# Editing a minibinder against dephospho-CoA kinase

Target, dephospho-CoA kinase: MIIGITGKNAAGKGELAEHLKSKGFVYFSLSDALRDEATKQGLDHSRDVLIKLGTEIRGKFGNGILAVKINEKISKLQNKDIVVDSIRNPGEIEELRKNDGFILIGVHTDSKIRFERLLNRGRTGDSKTFEEFEEHEKKENNDEGSGQQLDKCMGLVDKIINSNGTIEEANDGLDLYLDSLENQ

Starting binder: NEEDDKYRALMSESEQQSLEEYFEKLKNDPEMAEKFKDMTLDEFFKEYARYFYPGNFGSIEAADAYVASQ

All structures and binding outcomes here are computed predictions, not measurements.

## Mutant 1

What happens to affinity when Leu19Thr, Tyr48Glu and Tyr51Thr enter the binder?

Prediction: It falls sharply, and no reliable pose emerges. In the baseline, initially the starting binder, both tyrosines sit in helix 4 and cover target Phe61, with Tyr48 hydrogen-bonding to target Lys69 and Tyr51 to target Gln41. Smaller, polar replacements probably cannot supply that cover.

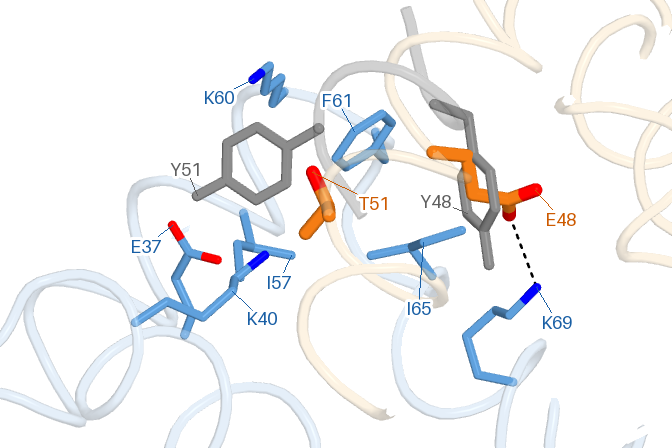
Tyr51Thr and Tyr48Glu near target Ile57, Phe61 and Lys69, with old side chains gray, new ones orange and target residues blue. Only one of the repeated predictions is pictured each time, with dashes for its possible hydrogen bonds; the description keeps to bonds found in a majority of the models.

## Mutant 2

Does the Ser12Arg, Tyr51Phe, Phe52Leu mutant bind more tightly than the baseline?

Prediction: No, binding is much weaker. Phe51 keeps target Ile57 and Phe61 but lacks the hydroxyl for a hydrogen bond. Leu52 gives up the old ring's packing on those two residues, and Arg12 brings positive charge near target Lys76. Each could contribute.

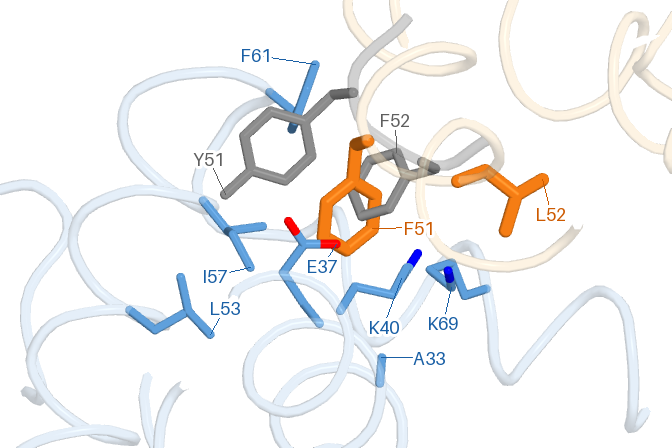
Tyr51Phe and Phe52Leu near target Ile57, Phe61 and Lys69.

## Mutant 3

Are Met32Ala, Glu47Arg and Phe52Asn expected to increase affinity?

Prediction: No, a large decrease is expected. Asn52 preserves a backbone hydrogen bond to target Lys40 but loses the packing on target Ile57, Phe61 and Lys69. Arg47 now leans on target Phe61, apparently without compensating, while Ala32 makes no lasting contact.

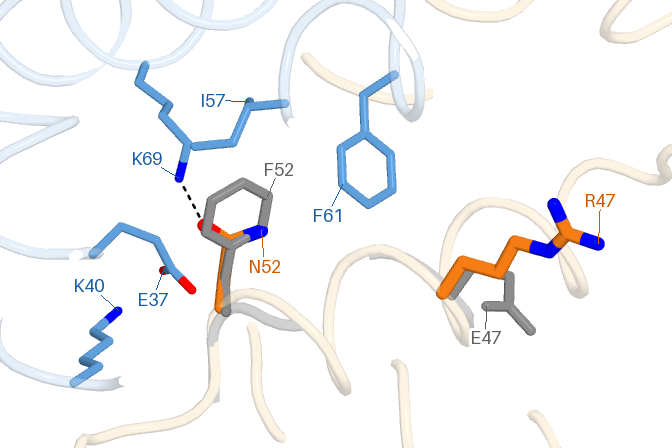
Phe52Asn and Glu47Arg near target Ile57, Phe61 and Lys69.

## Mutant 4

Would Ser14His, Ser18Thr and Phe52Arg disrupt binding?

Prediction: Yes, severely. Both helix 2 replacements keep their hydrogen bonds to target Glu72. Suspicion therefore falls on Arg52, which trades hydrophobic packing for a positive charge beside target Lys69.

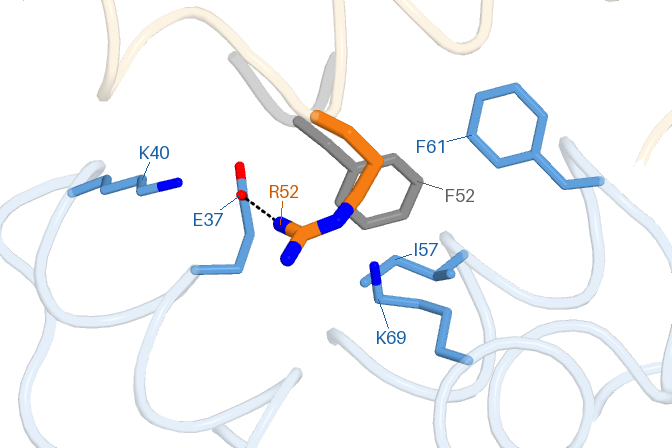
Phe52Arg near target Lys40, Phe61 and Lys69.

## Mutant 5

How does affinity respond to Ser18Lys, Phe44Tyr and Tyr51His?

Prediction: It holds roughly steady, and the baseline stays. His51 still packs on target Glu37 and Phe61 but loses Ile57, Lys60 and Gln41. Lys18 forms a salt bridge with target Glu72, and Tyr44 adds a hydrogen bond to target Phe61's backbone. Gains and losses may cancel.

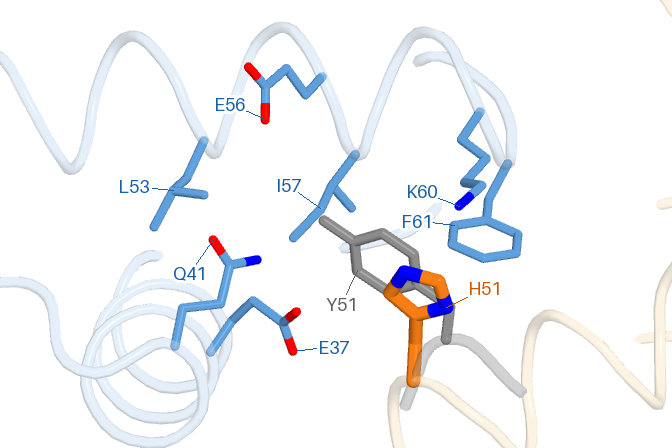
Tyr51His near target Glu37, Ile57 and Phe61.

## Mutant 6

Does the Phe36Ile, Tyr51Asn, Phe52Tyr mutant bind more tightly than the baseline?

Prediction: No, binding is far weaker, with no dependable pose. All three original rings pack on target Phe61. Removing two and adding a hydroxyl to the third plausibly breaks up this hydrophobic cluster.

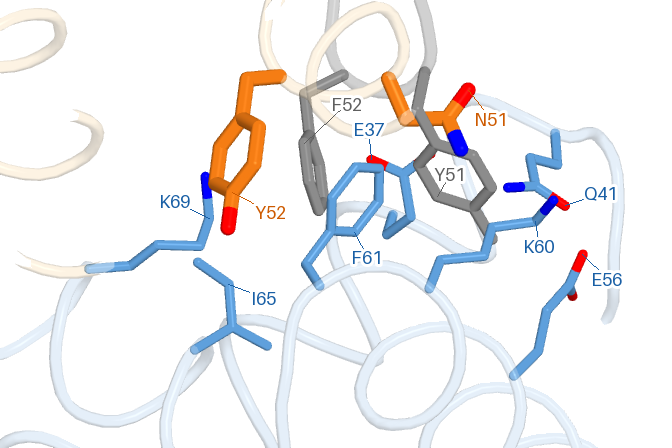
Tyr51Asn and Phe52Tyr overlaid on the baseline pose, near target Gln41, Phe61 and Lys69.

## Mutant 7

Should Leu19Phe, Tyr51Trp and Phe52His raise affinity?

Prediction: No, a steep drop is expected, and the binder cannot be placed confidently. Positions 51 and 52 remain aromatic, but tryptophan is bulkier and histidine more polar. Ring shape and polarity may matter around target Ile57 and Phe61.

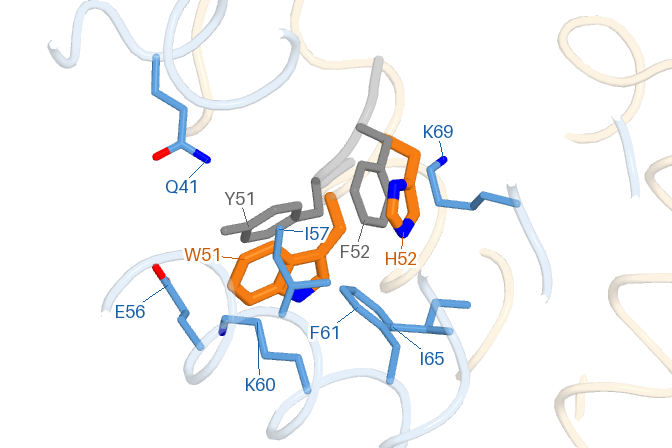
Tyr51Trp and Phe52His overlaid on the baseline pose, near target Ile57, Phe61 and Lys69.

## Mutant 8

Would Glu15Lys, Leu26Glu and Tyr51Trp disrupt binding?

Prediction: Yes, badly, leaving no trustworthy pose. Binder Glu15 and Leu26 only graze the target, whereas Tyr51 fits against several residues. Tryptophan may fit poorly there, though a new charge near target Phe61, from Glu26, could also hurt.

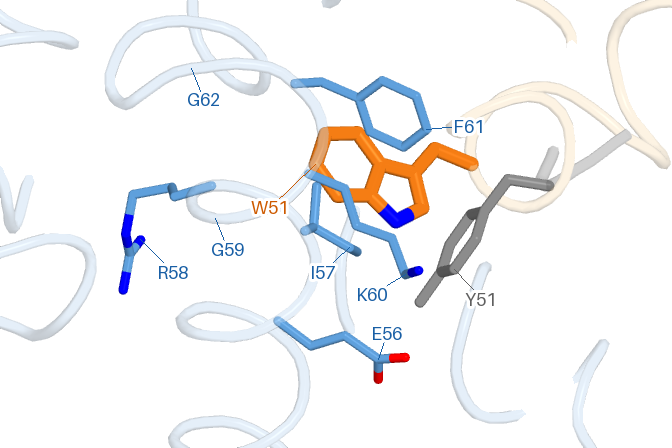
Tyr51Trp overlaid on the baseline pose, near target Ile57, Lys60 and Phe61.

## Mutant 9

What happens to affinity with Glu15Arg, Ser18Asn and Tyr51Thr?

Prediction: It falls steeply, and the pose is unresolved. Threonine is probably too short to span target Glu37, Ile57 and Phe61 as Tyr51 does. The other edits alter the binder's contact with target Glu72, so the cause remains uncertain.

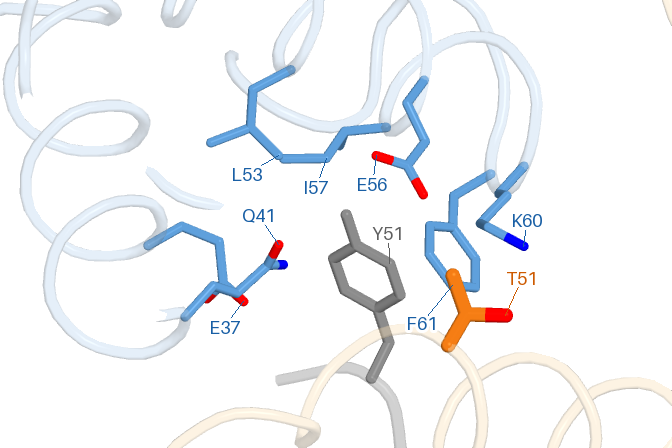
Tyr51Thr overlaid on the baseline pose, near target Glu37, Ile57 and Phe61.

## Mutant 10

Does the Met32Arg, Asn56Asp, Ala63Leu mutant bind more tightly than the baseline?

Prediction: Yes, it binds more tightly and becomes the baseline. Met32, in a binder loop, only brushes the target, while the longer, polar Arg32 hydrogen-bonds to target Asn63. Asp56 just reaches the oppositely charged target Lys40, and Leu63 makes no steady contact. The new bond may help, but no mutant isolates it.

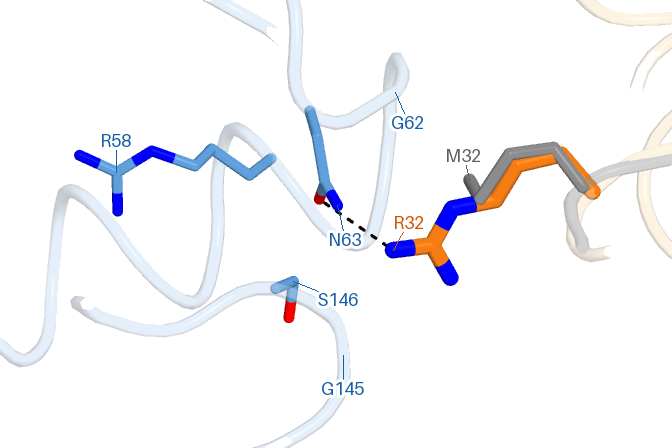
Met32Arg near target Arg58, Gly62 and Asn63.

## Mutant 11

Are Leu19Met, Tyr22Ser and Tyr51Ile expected to increase affinity?

Prediction: No, a decrease is expected, with a shifted pose. Tyr22, in helix 2, lies against target Gly62, Gly64, Ile65 and Val68 and hydrogen-bonds to the backbone there. Serine hardly reaches this surface, and Ile51 retains only target Phe61. Met19 gains packing on target Phe61, Ile65 and Val68, seemingly too little to compensate.

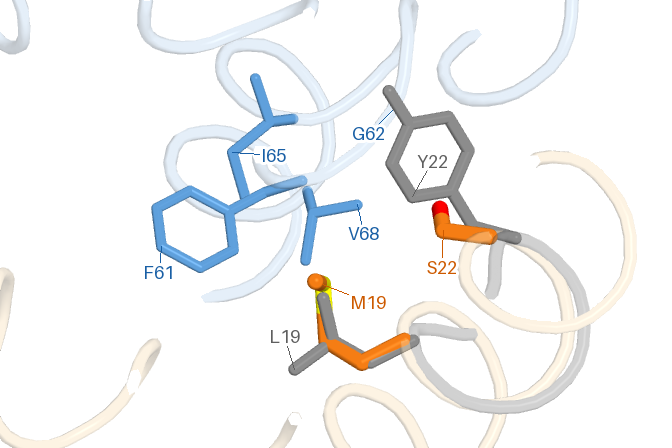
Tyr22Ser and Leu19Met near target Phe61, Ile65 and Val68, with the old binder overlaid on the new pose.

## Mutant 12

Would Tyr22Trp, Lys25Arg and Phe52Leu disrupt binding?

Prediction: Yes, binding weakens. Trp22 keeps most of tyrosine's packing, but its backbone hydrogen bonding shrinks to target Phe61 alone. Arg25 loses the salt bridge to target Glu94 and stays near the like-charged Lys98. Leu52 still touches target Ile57 and Phe61, but over a smaller surface.

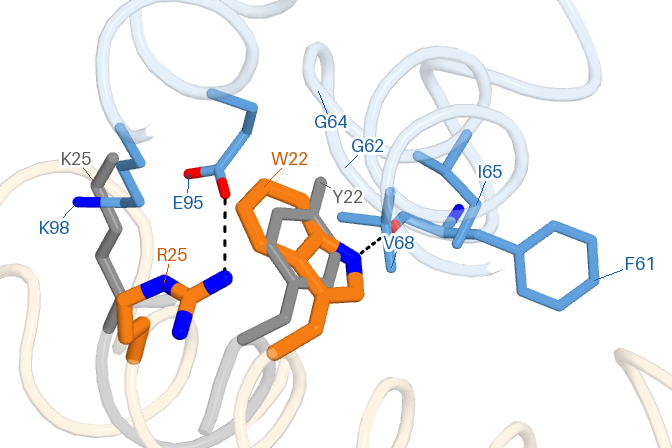
Tyr22Trp and Lys25Arg near target Phe61, Glu95 and Lys98.

## Mutant 13

How does affinity respond to Lys25Gln, Lys35Gln and Pro54Ala?

Prediction: It rises, and these edits join the baseline. Neutral Gln25 gives up salt bridges to target Glu94 and Glu95 but hydrogen-bonds to both Glu95 and Lys98, plausibly relieving repulsion from the latter. Gln35 swaps packing on target Lys60 for a hydrogen bond to Gly59's backbone. Ala54 has no steady contact, while binder Arg32 gains bonds to the backbone of target Arg58 and Gly59. The credit cannot be divided.

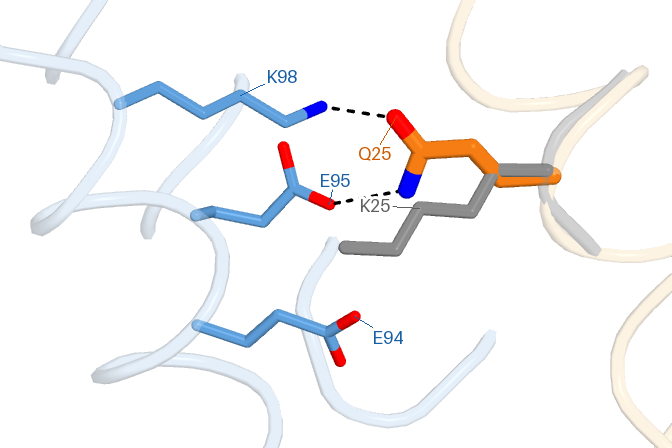
Lys25Gln near target Glu94, Glu95 and Lys98.

## Mutant 14

Does the Arg32Lys, Phe44Lys, Phe52Asn mutant bind more tightly than the baseline?

Prediction: No, binding is much weaker. Lys32 pairs with target Glu94 but abandons arginine's hydrogen bonds to target Arg58, Gly59 and Asn63. Lys44 and Asn52 both surrender ring packing on target Phe61, probably a costly loss.

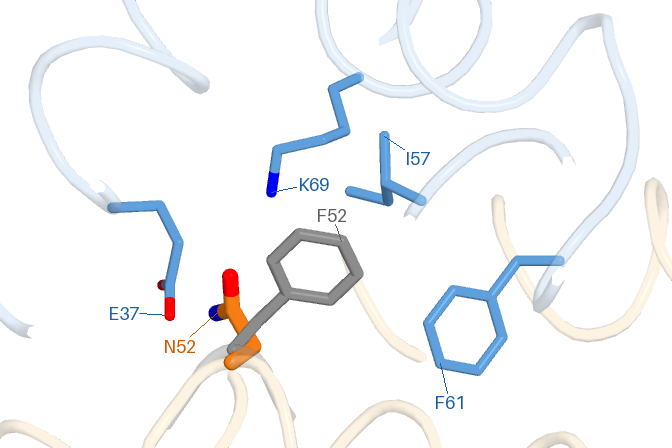
Phe52Asn near target Ile57, Phe61 and Lys69.

## Mutant 15

Should Leu19Val, Phe44Glu and Tyr51His raise affinity?

Prediction: No, a large decrease is expected. Glu44 only skims target Phe61, Val19 remains peripheral, and His51 lacks tyrosine's hydrogen bonds to target Gln41 and Glu56. Histidine is tolerated in mutant 5, alongside Tyr44 and Lys18, so its cost may depend on its companions.

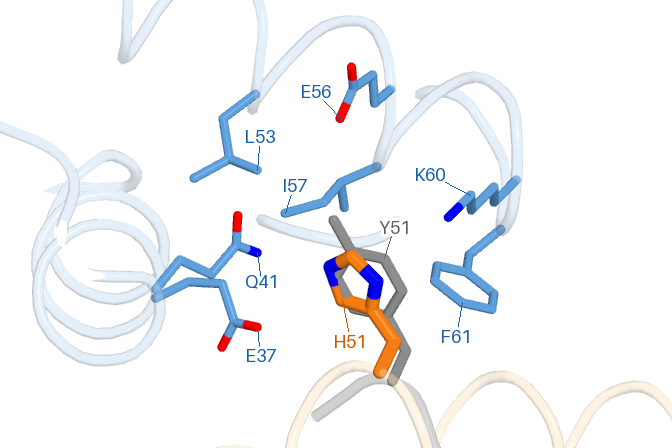
Tyr51His near target Gln41, Glu56, Ile57 and Phe61.

## What this target wants

The best design is mutant 13, combining Lys25Gln, Met32Arg, Lys35Gln, Pro54Ala, Asn56Asp and Ala63Leu. It has a confidently modelled interface and far better predicted binding than the starting binder.

Final binder: NEEDDKYRALMSESEQQSLEEYFEQLKNDPERAEQFKDMTLDEFFKEYARYFYAGDFGSIEALDAYVASQ

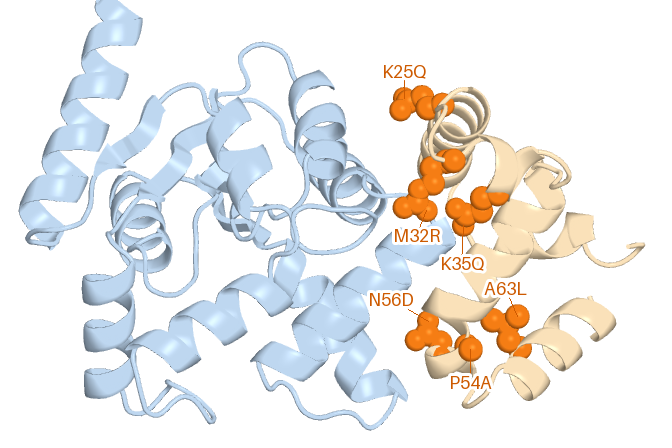
The final complex, with the target pale blue, the binder pale orange and side chains that differ from the start as orange spheres.

The predictions favor an aromatic core: binder Phe36, Phe44, Tyr51 and Phe52 around target Phe61, with Tyr48 on target Ile65. Binder Tyr22 suits the stretch from target Phe61 to Val68, where it both packs and hydrogen-bonds to the backbone.

Around that core, they favor polar partners: binder Ser14 and Ser18 for target Glu72, Gln25 between target Glu95 and Lys98, Arg32 and Gln35 for the backbone near target Gly59, and Asp56 in a salt bridge with target Lys40.

They disfavor shrinking or charging the core rings, swapping them for tryptophan, and placing positive charge beside target lysines. Every mutant that replaces Tyr22 or Phe52 has weaker predicted binding, as do all but one that replace Tyr51. Because edits always come in groups, these preferences remain inferences.